Fitting a minibinder to a lipocalin-like protein

A phenylalanine sits on one strand of the target, a lipocalin-like domain-containing protein from Bacteroidota, with nonpolar neighbors and a scattering of acidic residues around it. A 65-residue minibinder with two helices lies across this site. Every structure and binding outcome described here comes from computation, and nothing has been measured.

Target sequence: MNNKIRITIFVVVLFTFSVYNVNAQTVDKDDLIKKWYLDTYKIGVEKYPPSKKEKNDYILFKKDMTFISMSEGKKESGVWMLNTNGNYIMMTDDKREKVKAYIRTLTPEVLALCFDIKEIREVEICYKSNL

Starting binder: MEELSEEELEALMEFAERMQRAVLRYLASGHGKSSLRRFAIRRARRLGRRITERVRERLRREEEQ

Each trial makes replacements in the working design, the best binder so far, and is judged against it.

Trial 1. Binder Leu4 rests against target Glu46, while binder Ser34 hydrogen-bonds to target Asp93 and Glu97 and touches Lys95. How do Leu4→Asn and Ser34→Gly change binding? Result: They boost predicted binding, and both enter the working design. Asn4 has no lasting contact, and Gly34 only grazes target Asp93, Asp94, Lys95 and Glu97. The contacts do not explain the gain, though glycine may let the loop turn more easily into the second helix.

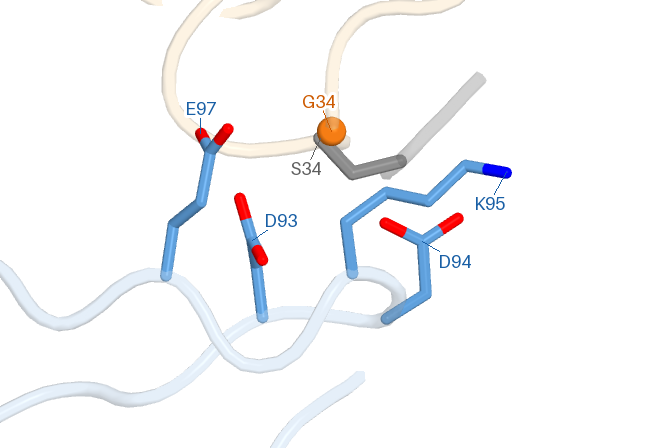
Ser34→Gly beside target Asp93, Asp94, Lys95 and Glu97, with the old side chain in gray, the new in orange and target residues in blue. In every panel, a dashed line is a polar contact in that particular model; a bond that most other predictions lack is treated as absent in the text.

Trial 2. Glu7 and Glu10, on the binder's first helix, have no regular partner on the target. Is a variant with Glu7→Ala and Glu10→Val expected to keep, gain or lose binding? Result: It is expected to keep about the same binding, so the working design stands. Neither new side chain engages the target, which probably explains why removing these charges matters little.

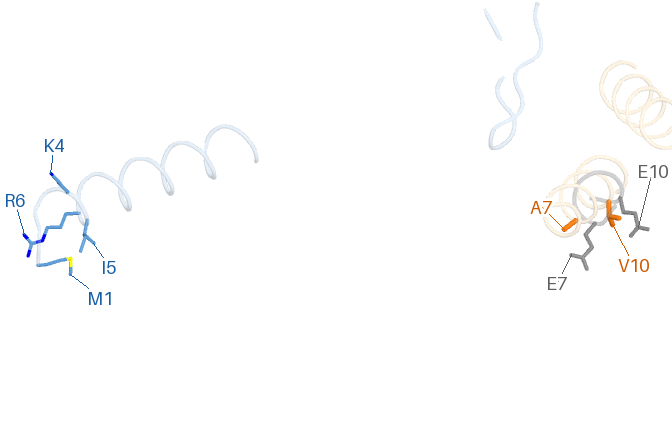
Glu7→Ala and Glu10→Val, shown with target Met1, Lys4, Ile5 and Arg6.

Trial 3. On the binder's second helix, Leu36 nestles against target Met91, Asp93 and Val99, with a backbone hydrogen bond to Asp93. Binder Phe39 meets target Phe115, Ile120 and Ile125. Would Leu36→Arg and Phe39→Met make binding worse or better? Result: Far worse, by prediction, and the pair is dropped. The binder cannot be placed reliably on the target. A charge in a nonpolar patch and the loss of an aromatic ring are both plausible causes.

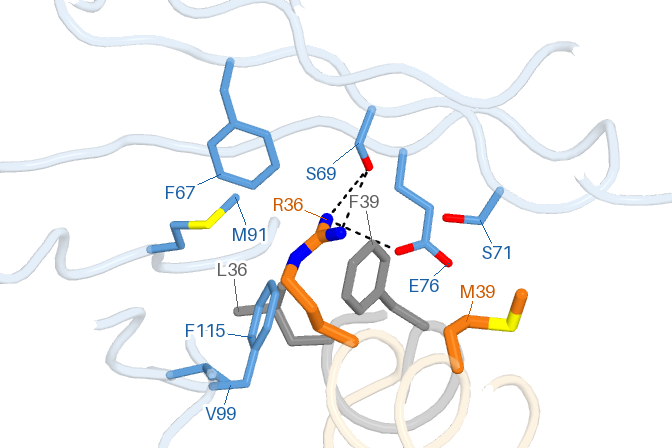
Leu36→Arg and Phe39→Met among target Phe67, Met91, Val99 and Phe115.

Trial 4. Binder Glu17 stays clear of the target, while binder Arg46 lies against target Lys53 and Glu54 and forms a salt bridge with Glu72. What do Glu17→Leu and Arg46→Lys do to binding? Result: They sharply erode predicted binding and are discarded. No dependable complex emerges to show why. Lysine keeps the charge but may miss arginine's contacts, and leucine could disturb the first helix.

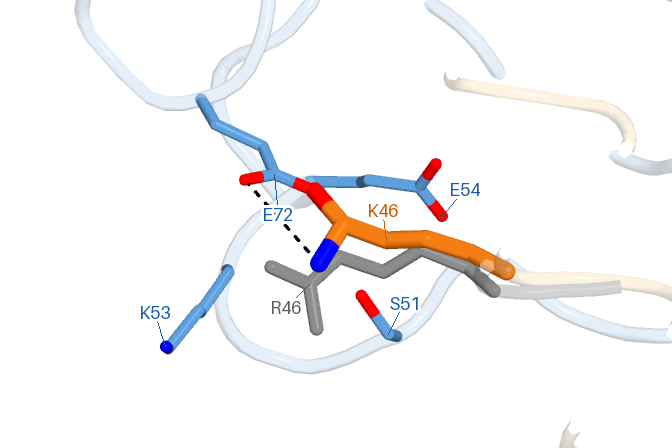
Arg46→Lys near target Ser51, Lys53, Glu54 and Glu72.

Trial 5. Binder Met1 makes no lasting contact, and binder Arg46 still sits by target Lys53, Glu54 and Glu72. Should Met1→Arg with Arg46→Glu keep, gain or lose binding? Result: A gain is predicted, and both are carried forward. Arg1 remains unengaged. The binder's new Glu46 hydrogen-bonds to target Ser51, forms a salt bridge with Lys53 and touches Glu54. These partners may outweigh its closeness to the like charge of target Glu72, although the two replacements are not tested separately.

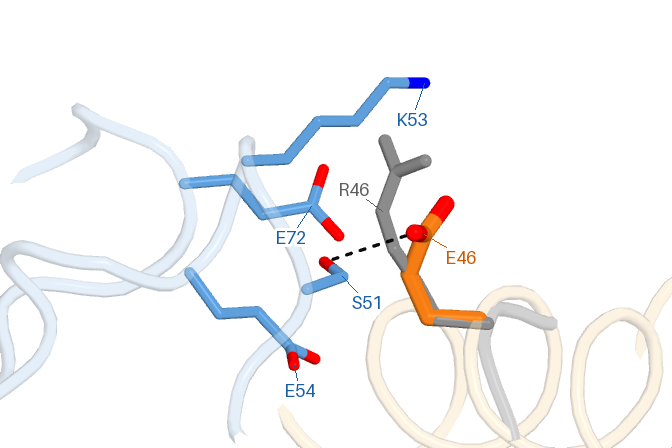
Arg46→Glu near target Ser51, Lys53, Glu54 and Glu72.

Trial 6. Binder Ser35 touches target Glu76 and makes backbone hydrogen bonds to Asp93 and Asp94, while binder Phe39 covers target Phe115, Ile120 and Ile125. Would Ser35→Tyr and Phe39→Val give a worse binder or a better one? Result: Worse in the modelling, so neither stays. Tyr35 reaches target Phe67 and Ser69, but Val39 meets only target Ser71. Binder Arg37 and Arg38 also lose salt bridges to target Glu119 and Glu76, respectively. Valine seems too short for the nonpolar patch, and tyrosine may shift the helix.

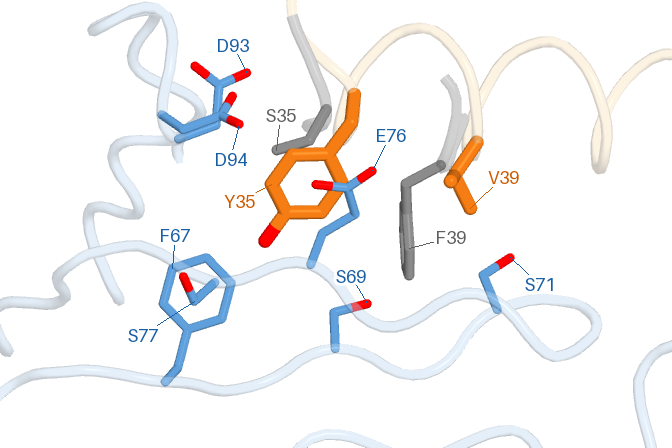
Ser35→Tyr and Phe39→Val with target Phe67, Ser69, Ser71, Glu76 and Asp93.

Trial 7. Binder Leu12 leans on target Glu46 from the first helix, and binder Phe39 occupies the patch around target Phe115. How do Leu12→Gly and Phe39→Leu affect binding? Result: They greatly erode computed binding and are set aside. The binder's placement becomes uncertain. Glycine may loosen the helix, while leucine may be a poor substitute for a broad, flat ring.

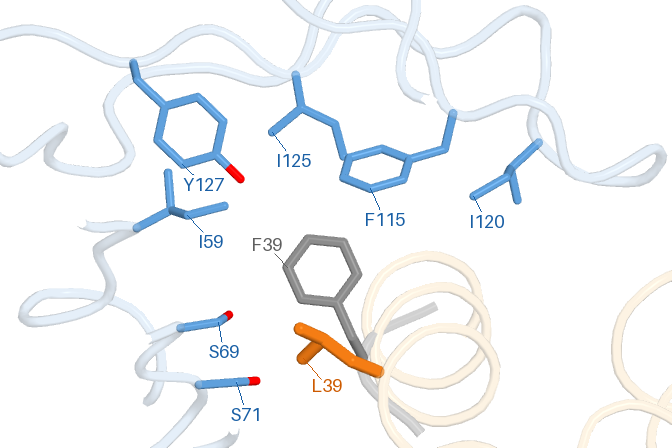
Phe39→Leu beside target Phe115, Ile120, Ile125 and Tyr127.

Trial 8. Binder Gly34 and Ser35 lie by target Asp93 and Asp94, and binder Leu47 fits among target Tyr41, Ile43, Tyr48 and Val123. Binder Arg54 pairs with target Glu46, hydrogen-bonds to the Lys47 backbone and touches Tyr48. Is binding kept, gained or lost with Gly34→His, Ser35→Asn, Leu47→Met and Arg54→Lys? Result: A large loss is expected, and none is kept. Without a trustworthy complex the cause stays open, though both ends of the second helix may be unsettled.

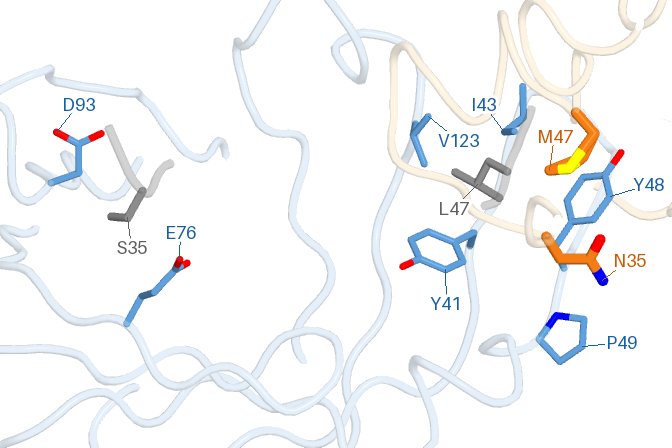
Ser35→Asn and Leu47→Met, laid onto the earlier design's pose, with target Tyr41, Tyr48, Glu76 and Asp93.

Trial 9. Binder Leu12 touches target Glu46, and the binder's small Ala40 tucks against target Ile117 and Ile120. Would Leu12→Tyr and Ala40→Tyr worsen binding or improve it? Result: Predicted binding is far worse, and the working design stands. Tyr12 still touches target Glu46 and Tyr40 reaches target Phe115, but binder Phe15 parts from target Glu122, and binder Ser35 from target Glu76. A bulky ring at position 40 may wedge the surfaces apart.

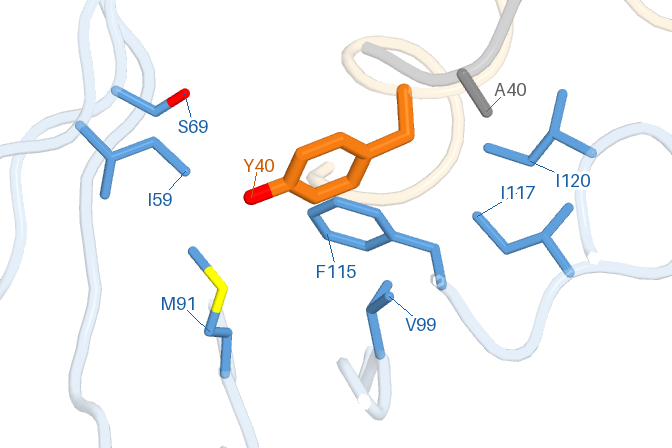
Ala40→Tyr among target Val99, Phe115, Ile117 and Ile120.

Trial 10. Binder Arg25 sits near the like charge of target Lys118, while binder Arg38 forms salt bridges with target Glu76 and Asp94. What effect do Arg25→Leu and Arg38→His have? Result: They severely erode predicted binding and are dropped. No clear bound arrangement appears. Histidine is shorter than arginine and mostly neutral, so losing those salt bridges may cost more than any repulsion relieved at position 25.

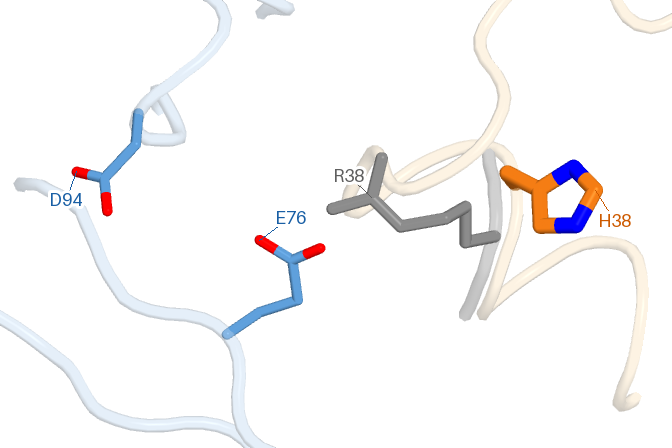
Arg38→His beside target Glu76 and Asp94.

Trial 11. Binder Ala44 just brushes target Glu119 and Ile120, and binder Leu47 sits in the cluster around target Tyr41 and Tyr48. Should Ala44→Lys with Leu47→Phe keep, gain or lose binding? Result: The variant is expected to lose a great deal and is not adopted. Its position on the target is unresolved. Both side chains grow, so crowding is a reasonable guess.

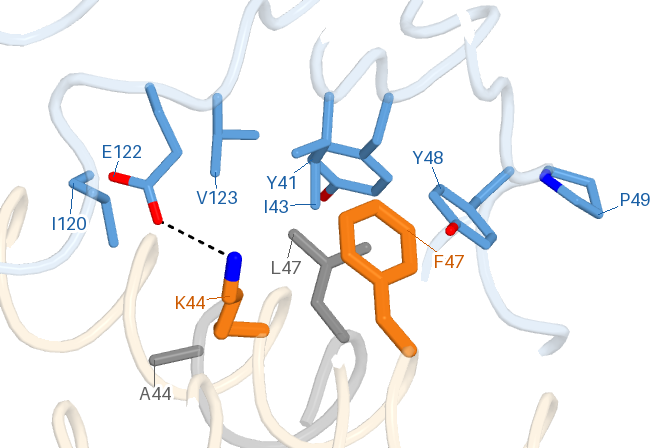
Ala44→Lys and Leu47→Phe with target Tyr41, Ile43, Tyr48, Ile120 and Val123.

Trial 12. Binder Arg18 and Arg54 pair with target Glu122 and Glu46, respectively, and binder Ser35 adjoins target Glu76. Binder Arg50 runs along target Tyr48, Pro49 and Ser51, hydrogen-bonding to the proline's backbone. Would Arg18→Ile, Ser35→Lys, Arg50→Tyr and Arg54→Phe make binding worse or better? Result: Far worse, as computed, and all are discarded. The complex is too uncertain to interpret, but the removal of salt-bridging groups and the added bulk at position 35 could both contribute.

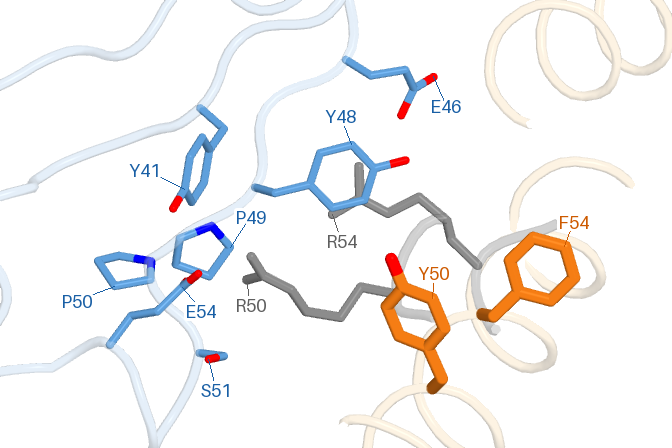
Arg50→Tyr and Arg54→Phe, laid onto the earlier design's pose, with target Glu46, Tyr48, Pro49 and Ser51.

Trial 13. Binder Leu36 contacts target Met91, Asp93 and Val99, and binder Arg50 contacts target Tyr48, Pro49 and Ser51. How do Leu36→Ile and Arg50→Tyr alter binding? Result: They heavily erode modelled binding, so neither stays. Ile36 adds target Phe67 and Thr92 but lacks the backbone hydrogen bond to Asp93, and Tyr50 lacks the one to target Pro49. Binder Leu12, Phe15 and Arg18 also lose contacts, suggesting that the new shapes tilt the first helix away.

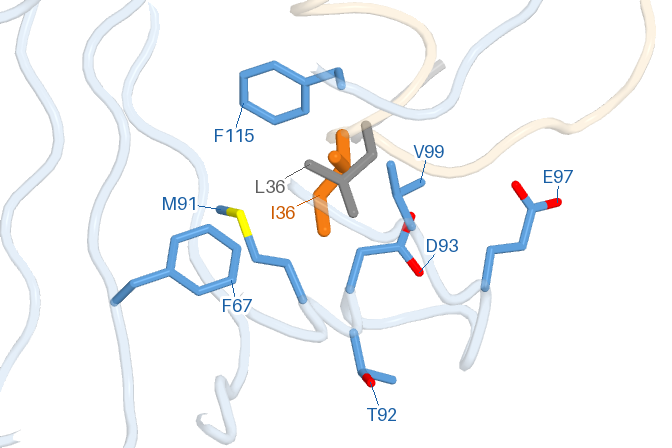
Leu36→Ile among target Phe67, Met91, Thr92, Asp93 and Val99.

Trial 14. Binder Lys33 skims target Lys95. Binder Leu36, Ala40 and Arg50 lie by target Met91, Ile120 and Tyr48, respectively. Is binding kept, gained or lost with Lys33→Gly, Leu36→Val, Ala40→Leu and Arg50→Met? Result: A gain is expected, and all four join the working design. Gly33 hardly engages, but Val36 meets target Phe67, Met91, Val99 and Phe115, Leu40 meets target Phe115 and Ile120, and Met50 meets target Tyr41, Tyr48 and Ser51. Binder Arg25 now pairs with target Glu119, while binder Arg37 switches to target Glu97. Shrinking position 36 while enlarging position 40, a helical turn away, may improve the nonpolar fit, though no single replacement can take the credit.

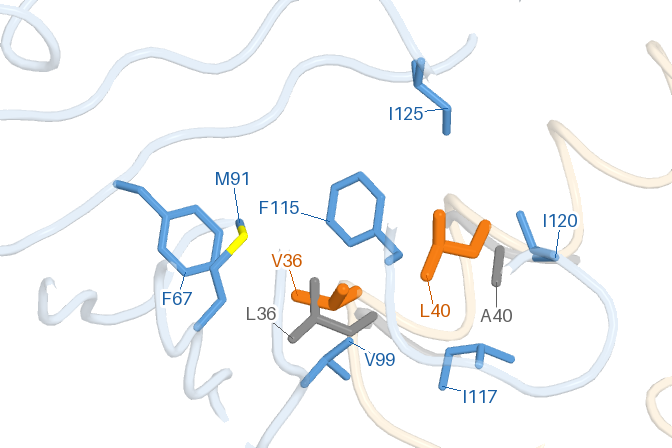
Leu36→Val and Ala40→Leu with target Phe67, Met91, Val99, Phe115 and Ile120.

Trial 15. Binder Asn4 has no regular partner, while binder Arg18 forms a salt bridge with target Glu122. Would Asn4→Leu and Arg18→Lys leave the binder worse or better? Result: Neither, with predicted binding about level, so the working design is unchanged. Leu4 regains target Glu46, while Lys18 gives up the salt bridge and only grazes target Glu119. The effects may cancel, or both may be minor.

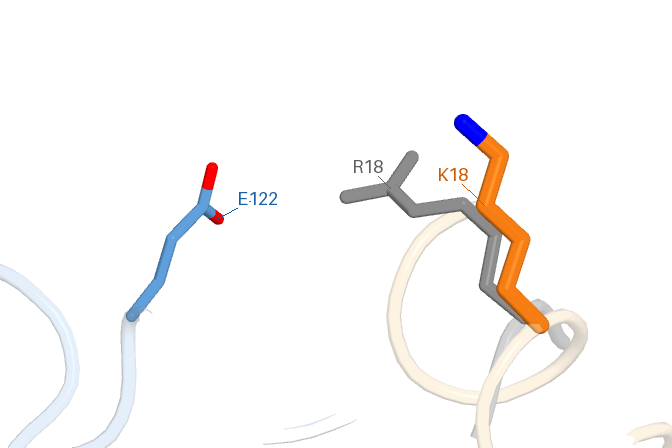
Arg18→Lys beside target Glu122.

Trial 16. Binder Phe15 rests on target Ile43, Glu122 and Val123. Binder Arg37, Arg42 and Arg45 pair with target Glu97, Glu76 and Glu72, respectively, and Arg42 also hydrogen-bonds to target Ser71. What do Phe15→Met, Arg37→Leu, Arg42→Met and Arg45→Glu do to binding? Result: They drastically erode predicted binding and are dropped. The binder finds no convincing placement, probably in part because so much positive charge is removed opposite an acidic surface.

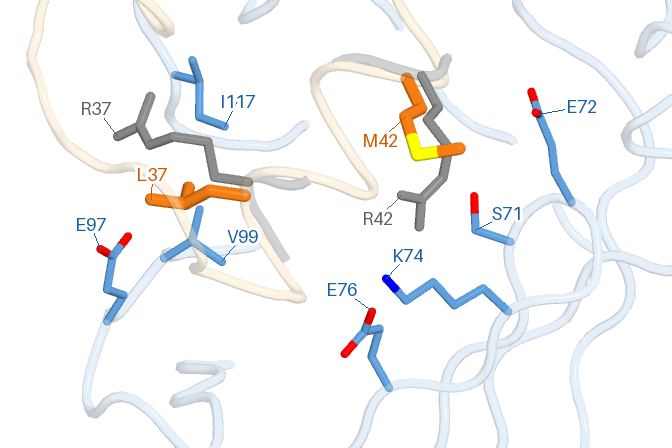
Arg37→Leu and Arg42→Met with target Ser71, Glu72, Glu76 and Glu97.

The best design overall comes from trial 14 and carries Met1→Arg, Leu4→Asn, Lys33→Gly, Ser34→Gly, Leu36→Val, Ala40→Leu, Arg46→Glu and Arg50→Met. It is predicted to bind far better than the starting binder, and its interface is modelled with confidence.

Final binder: REENSEEELEALMEFAERMQRAVLRYLASGHGGGSVRRFLIRRARELGRMITERVRERLRREEEQ

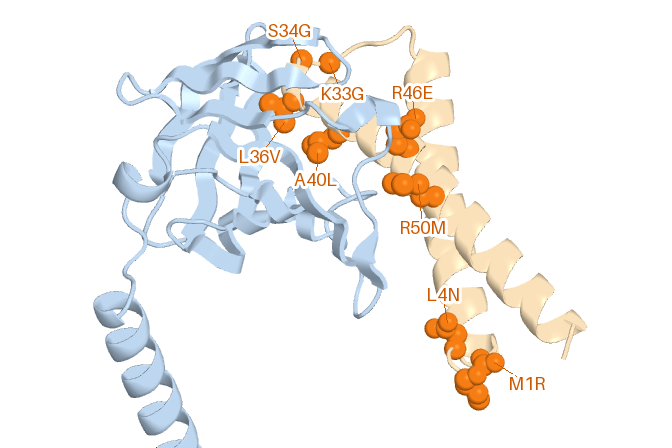
The whole final complex, with the target in pale blue, the binder in pale orange and the side chains that differ from the start as orange spheres.

What does this target want? The predictions favor a second helix that covers two nonpolar patches. Binder Val36, Phe39 and Leu40 gather around target Phe115, while binder Leu47, Met50 and Ile51, helped by Phe15 from the first helix, cover the region of target Tyr41, Ile43 and Tyr48. Around them, the predictions favor arginines at binder positions 25, 37, 38, 42, 43, 45 and 54 to meet the target's acidic residues. They also favor glutamate at binder position 46, beside target Ser51, and small residues at binder positions 33 to 35.

Because replacements always come in groups here, the warnings are inferences. The predictions argue against giving up the binder's Phe39 ring, enlarging Ser35, putting arginine or even isoleucine at position 36, placing aromatic rings at 40, 47 or 50, and stripping away the arginines that face the target's acidic rim.